The target is a PaaI family thioesterase from a Chloroflexota bacterium.

Target sequence: MPVPDLDDWLGRWETAAHRALGLRGETIESGYSSFTVERPDGADDMLLRSAINIAADIAAISAVQARIEEGVQMPNGTAELHLSFIGEPPDVTTVDARVIHWTDYTAHLELQARTPDGELAAVGLTTYSLRPLSPGGGQSS

Starting binder: HNFQYSQSPEELAYILLELLSFFAKKPDVTPEQKKELRESFRKIFRRMFPGHPEVEKLIDEVQ

Predicted structure:
């Protein structure tokens, strides 16, 4: 299975979706990613929370995709994501996703969103489904 | 949607569709820009929900 085109997810291209979401990729590496989210023009706090939730999901998917070993597992989609905001959502946040547990069928990730000054704005967890590609599946050591 | 403990794939899909709708309805968005926006969101949708073809159909019906 090919590794996904990380340039699409990093927002290095000014794609319509990344521009609309105020989303910019900072880092993607094996089991970790970081994205900056700016309040979309005209968005209230409710819509901004929605944008940050989607950014967190994108960050998690990116971290998982960068870790998946070709031929061992396939991505199978987000199974659950929760994000708890600490007060009102800031106009600018950086969301990071980090794999904290990896099995044949599930990746578990910790989520954090922070202001540019490093103040915690949201925390969460997400699980991402994986599907082994062969009998005896990939074993991680 | 605020302060949700957890969100299912379906809830995440509705959030994505809400965002697409918000951006597509802006008065200065041309038909070409709407098309680009829709296709960009489709890429995101497919990566988030590869196991949910029933949810993917919803994005095809958004203007």

All structures and binding outcomes here are computational estimates, and none has been measured.

Q: Give a verdict on the binder swaps S8→W and M48→W: is predicted binding tighter, looser or the same?

A: Far looser, and the model cannot place the binder reliably. Loop residue S8 only grazes the target's A79, but M48, on helix 2, nestles against the target's I54, D57 and I61. A rigid tryptophan may not fit there, though either swap could be responsible. The starting design remains the parent, the best design so far.

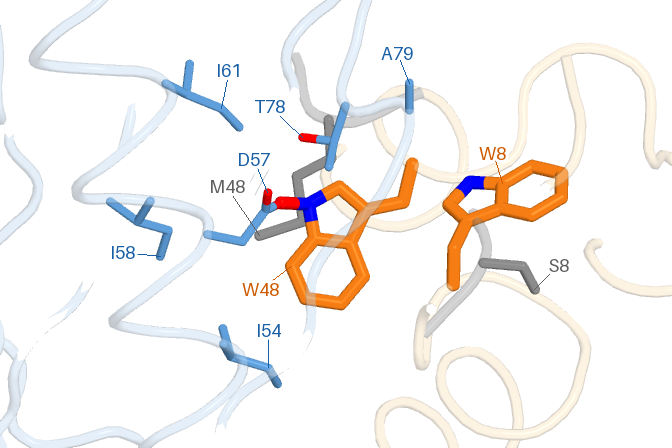
M48→W and S8→W near the target's I54, D57, I61 and A79, with old side chains gray, new ones orange and target residues blue. In every panel, a dashed line is a polar contact in that particular model; some don't hold up in repeat predictions, and the text doesn't count them.

Q: If we make I15→Y and L37→W, do we lose predicted affinity?

A: Yes, it falls steeply, leaving no dependable pose. In the parent, I15 on helix 1 meets the target's S50 and I54, while L37 on helix 2 touches its A16. Large aromatic rings may crowd these spots. Neither swap is kept.

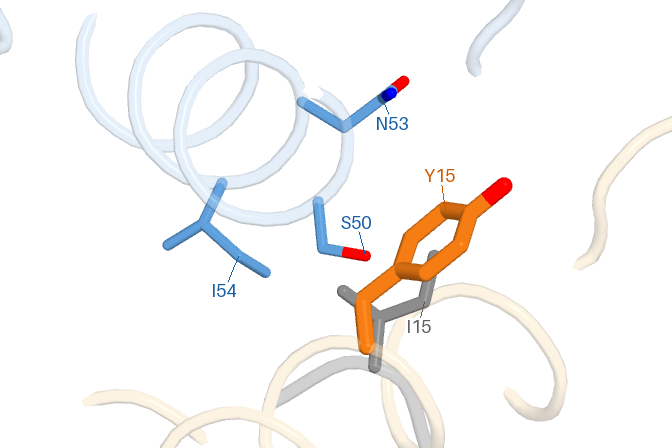
I15→Y beside the target's S50, N53 and I54.

Q: Rate L16→M and K26→E as modifications to predicted binding.

A: Harmful, most likely, so the parent stands. On helix 1, methionine touches the target's I54 just as leucine does. Loop residue K26 hydrogen-bonds to the backbone of the target's D41, whereas glutamate hardly reaches that residue. Losing a donor and bringing two acids together could explain the decline.

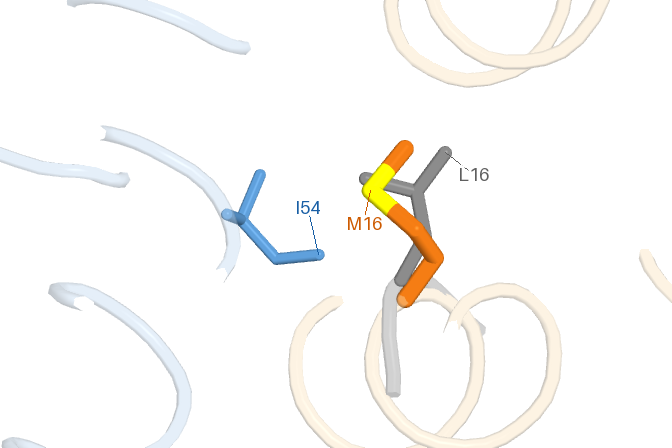
L16→M beside the target's I54.

Q: What is the verdict on E36→P and S40→A: tighter, looser or the same in the model?

A: Much looser, with the binder's placement uncertain. Both positions lie on helix 2, where the parent's E36 touches the target's A16 and S40 touches its A16 and A17. Proline lacks the backbone NH that a helix needs and is the likelier culprit, although it is not tested alone. Both swaps are dropped.

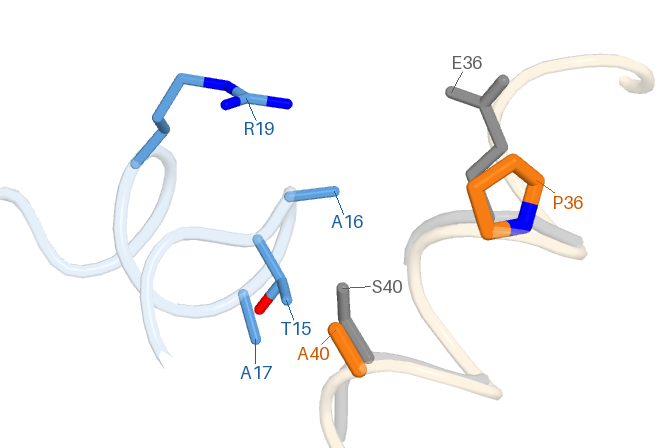
S40→A and E36→P near the target's A16 and A17.

Q: Do Q7→H and F22→L cost us predicted affinity?

A: Yes, a great deal, and no trustworthy complex emerges. The parent's Q7, on the binder's strand, hydrogen-bonds to the target's N53 and pairs backbones with its L81. F22, on helix 1, covers the target's G42 and L47. Histidine's ring may fit poorly, or leucine may cover too little. The parent stays.

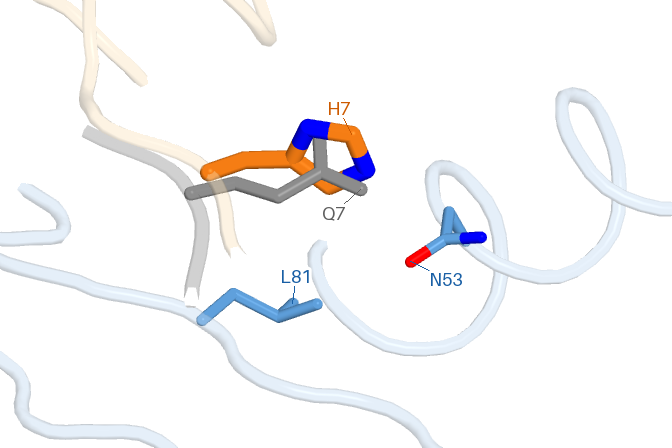
Q7→H beside the target's N53 and L81.

Q: How do L19→Q and S40→N rate for predicted binding?

A: Very harmful, most likely, and the model finds no convincing arrangement. L19 on helix 1 normally sits among the target's L21, L47, S50, A51 and I54, a largely nonpolar pocket where burying an amide should be costly. Asparagine might also crowd the target's A16 and A17 at helix 2. We keep neither.

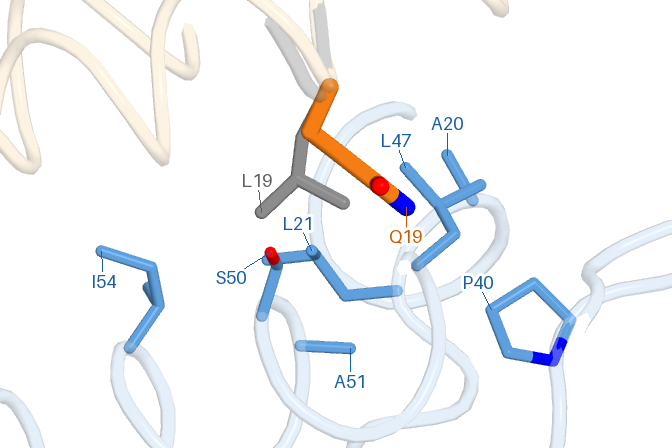
L19→Q, with the variant laid onto the parent's pose, among the target's L21, L47, S50, A51 and I54.

Q: Give a verdict on K26→R and I44→L: is modelled binding tighter, looser or the same?

A: About the same. Arginine preserves the loop's positive charge and its hydrogen bond to the backbone of the target's D41. On helix 2, leucine takes over isoleucine's contact with the target's I58. Similar chemistry seems to do a similar job, and the parent is retained.

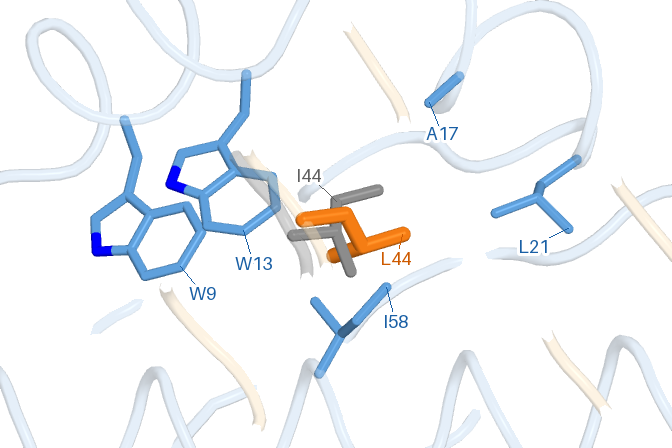
I44→L near the target's W13, L21 and I58.

Q: If we make K43→S and R47→E, does predicted affinity fall?

A: No, it is roughly kept. Both sit on helix 2, and position 43 has no lasting target contact before or after. Position 47 trades arginine's contact with the target's W9 for a salt bridge to its R12, a hydrogen bond to Q65 and contact with W13. These bring no net gain, perhaps because water competes for polar groups. The parent stays.

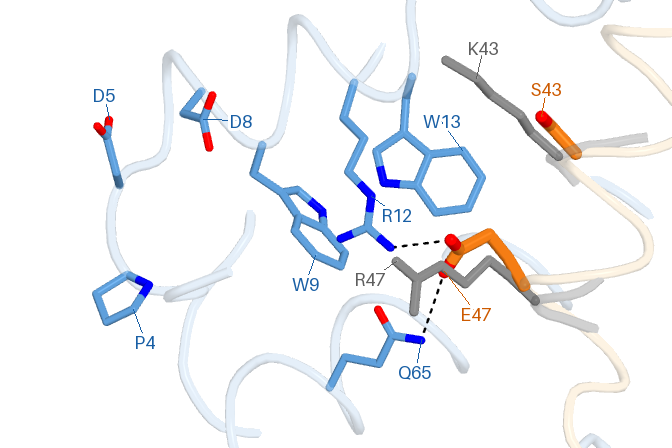
R47→E and K43→S near the target's W9, R12, W13 and Q65.

Q: Rate the helix 1 swaps L12→F and I15→V for their predicted effect on binding.

A: Strongly harmful, most likely. Position 12 shifts from the target's T78 to its I54 and D57, while valine still touches its S50 and I54. The binder's P9 loses the target's A79, and the binder's I44 loses I58, suggesting that the altered side-chain sizes unsettle both helices. The pair is discarded.

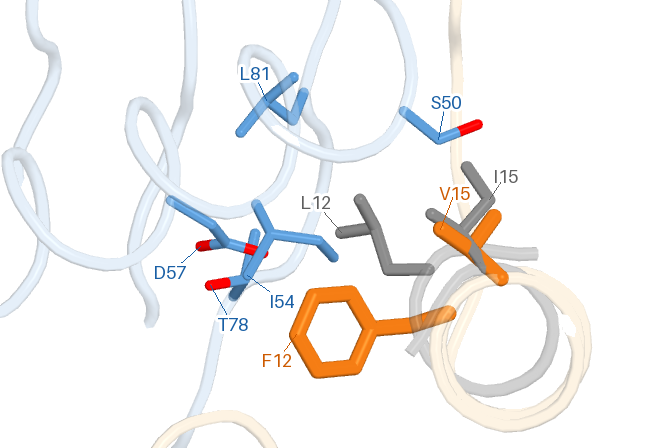
L12→F and I15→V near the target's S50, I54, D57 and T78.

Q: Tighter, looser or the same: what is predicted for E18→M and L19→V?

A: Looser. On helix 1, methionine gives up glutamate's contact with the target's L47. Valine still reaches the target's L47, S50 and I54, but misses L21 and A51. Alongside the glutamine trial, this suggests that position 19 needs both nonpolar character and leucine's reach. The parent is unchanged.

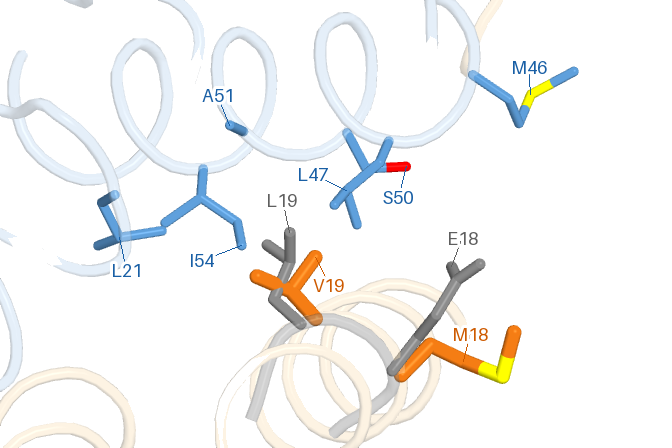
L19→V and E18→M near the target's L21, L47, A51 and I54.

Q: Would F41→A and K43→G be expected to lose affinity?

A: Yes, predicted affinity falls. F41 on helix 2 rests against the target's A17 and L21, whereas alanine only brushes A17. Position 43 still has no stable target contact, but glycine tends to weaken helices. Either a cavity or a floppier helix could be the cause, and neither swap survives.

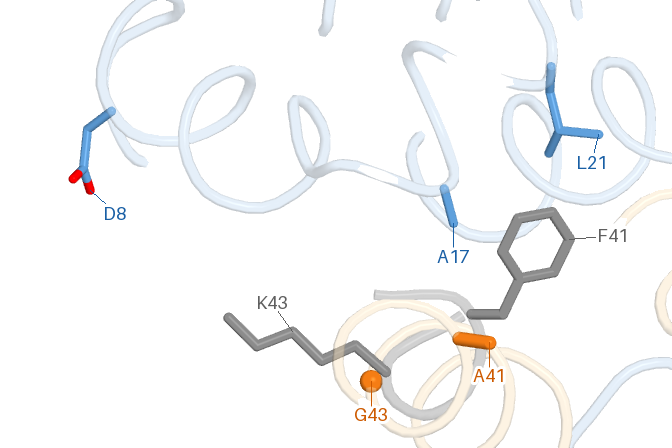
F41→A and K43→G with the target's D8, A17 and L21.

Q: Rate the strand swaps Q4→H and Q7→L as modifications to predicted binding.

A: Highly beneficial, most likely. Q4 only skims the target's H82 and L83, while histidine hydrogen-bonds to its S84. Leucine exchanges the hydrogen bond to the target's N53 for nonpolar packing against it, keeping the backbone pairing with L81. The binder's N2 now engages the target's F85 and G87, and the binder's Y5 hydrogen-bonds to R49. The whole strand appears better seated, though the credit cannot be divided. This becomes the parent.

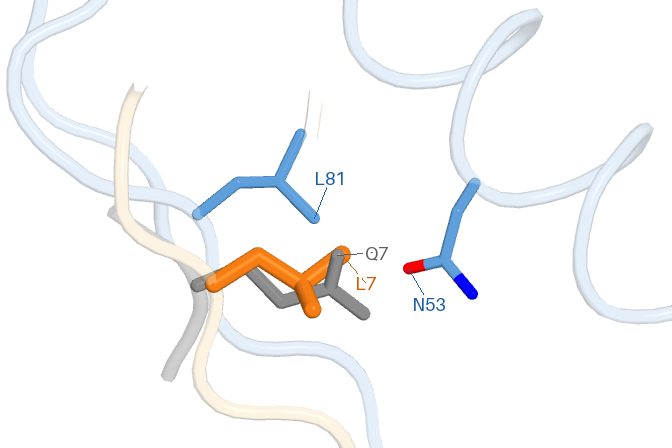
Q7→L beside the target's N53 and L81.

Q: Give a verdict on S6→H and L16→Y: is computed binding tighter, looser or the same?

A: Looser. On the strand, histidine retains serine's hydrogen bond to the target's H82 and adds one to its E80. On helix 1, tyrosine still touches the target's I54. The binder's L19 slips away from the target's S50, but the contacts do not clearly explain the decline. Both swaps are dropped.

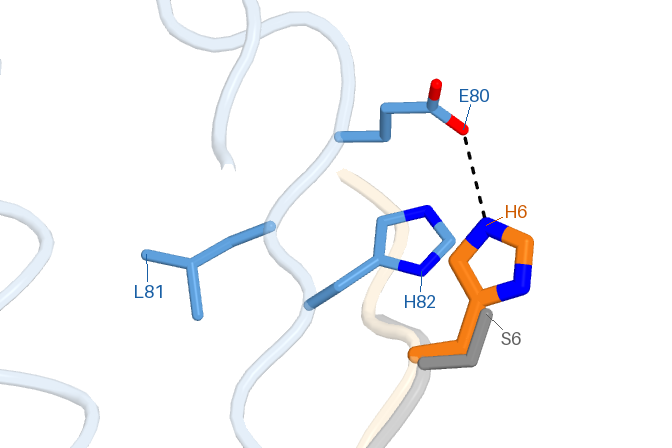
S6→H beside the target's E80, L81 and H82.

Q: If we make K43→F and P50→L, do we lose predicted affinity?

A: Yes, it drops sharply. In this parent, K43 on helix 2 touches the target's W13, and phenylalanine adds R12 and E14. Loop position 50 moves from the target's N76 and G77 to its P75 and N76. Meanwhile the binder's N2 and F3 lose contacts, so local gains may come at the strand's expense. The parent stands.

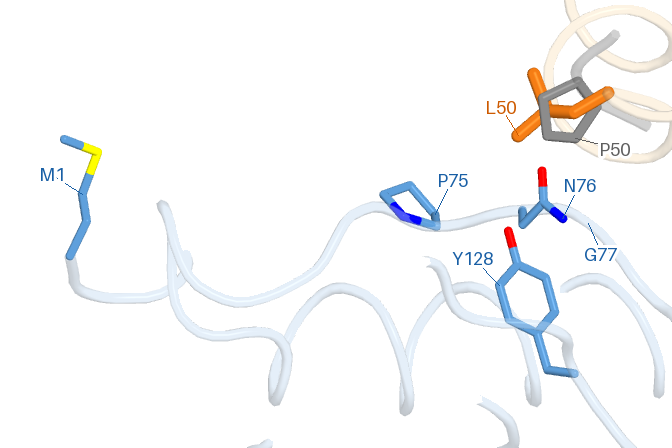
P50→L near the target's P75, N76 and G77.

Q: How do F3→Y and R47→F rate for predicted binding?

A: Beneficial, most likely. On the strand, tyrosine preserves the contact with the target's R49 and the backbone pairing with its F85. On helix 2, R47 touches the target's P4 and W9, whereas phenylalanine settles among its W9, W13, I58, I61, S62 and Q65. Filling this largely nonpolar pocket plausibly does what the charged side chains could not, although the swap is not isolated. Both pass into the new parent.

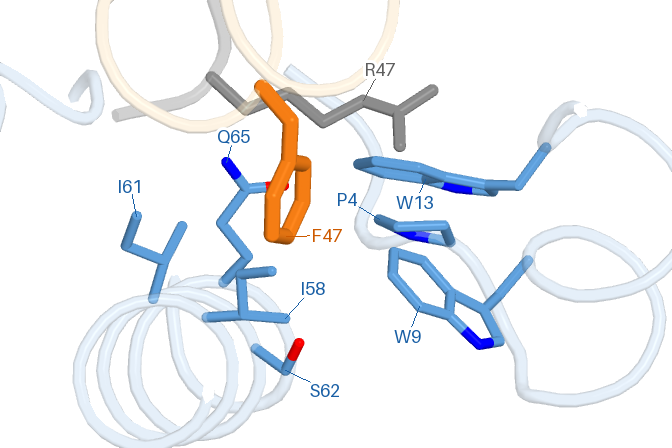
R47→F among the target's W9, W13, I58, I61, S62 and Q65.

Q: What is the verdict on N2→P and K26→F: tighter, looser or the same in the model?

A: Far looser. N2, just before the strand, touches the target's F85 and hydrogen-bonds to its G87 backbone. Proline does neither, and the binder's Y3 loses its backbone pairing with F85. In the loop, phenylalanine forfeits lysine's hydrogen bond and salt bridge to the target's D41. Both losses may matter, and the parent stays.

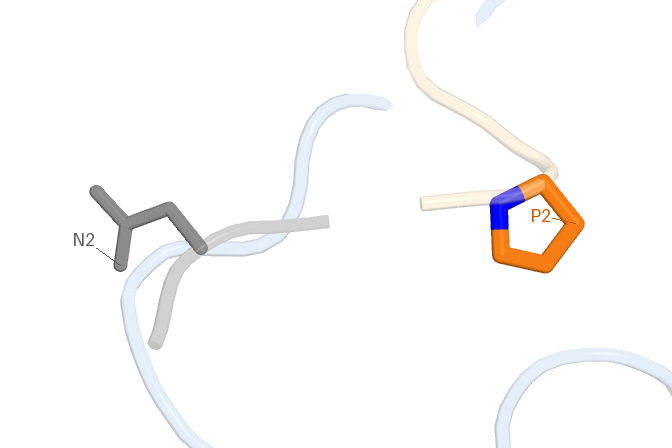
N2→P, with the old binder laid onto the new pose and no target residue close enough to draw.

Q: Do N2→P and S8→N together cost predicted affinity?

A: Yes, it falls. At loop position 8, serine has no persistent contact and asparagine only grazes the target's A79. Proline again lets go of the target's F85 and G87, while the binder's Y3 and H4 lose their hydrogen bonds to F85 and S84. The recurrence suggests that proline frays the start of the strand. Neither swap is kept.

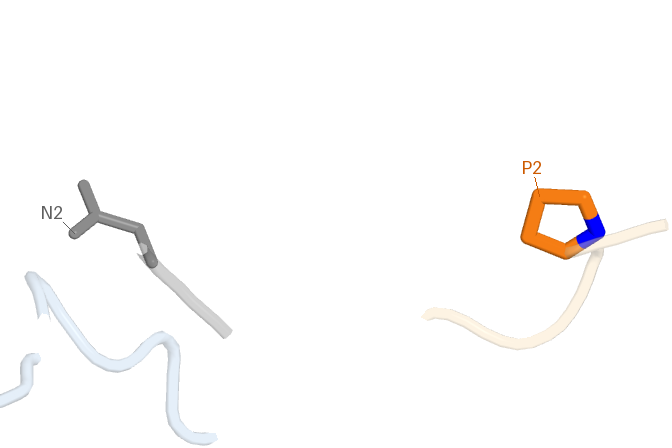
N2→P in this variant, with the old binder laid onto the new pose and no target residue within drawing range.

The best design carries F3→Y, Q4→H, Q7→L and R47→F. It has a confidently modelled interface and is predicted to bind far better than the starting binder.

Final binder: HNYHYSLSPEELAYILLELLSFFAKKPDVTPEQKKELRESFRKIFRFMFPGHPEVEKLIDEVQ

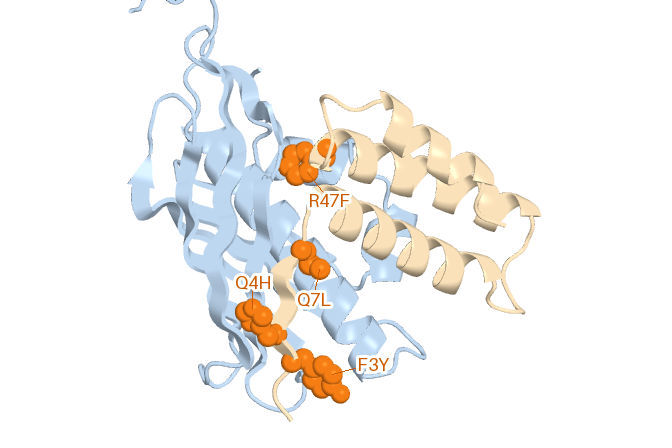
The final complex, with the target pale blue, the binder pale orange and side chains that differ from the start as orange spheres.

The predictions favor a binder strand paired with the target's L81, L83 and F85. Along it, they favor hydrogen-bonding side chains at binder positions 2, 4, 5 and 6, an aromatic at 3, and leucine at 7 against the target's N53.

On the helices, they favor closely fitting nonpolar residues. The binder's L12, I15, L16, L19 and M48 cover the surface around the target's I54, while its F22, F23 and F41 cover the region of the target's L21 and L47. Phenylalanine at binder position 47 suits the pocket by the target's W9 and W13, and lysine or arginine at 26 suits the target's D41.

Since every swap comes paired, the cautions are inferences: avoid proline at binder position 2 or within helix 2, smaller or polar residues at 19, a small residue at 41, bulky rings at 12, 15, 16 or 48, and loss of the positive charge at 26. Extra contacts alone do not reliably improve predicted binding, especially when the strand loses its grip.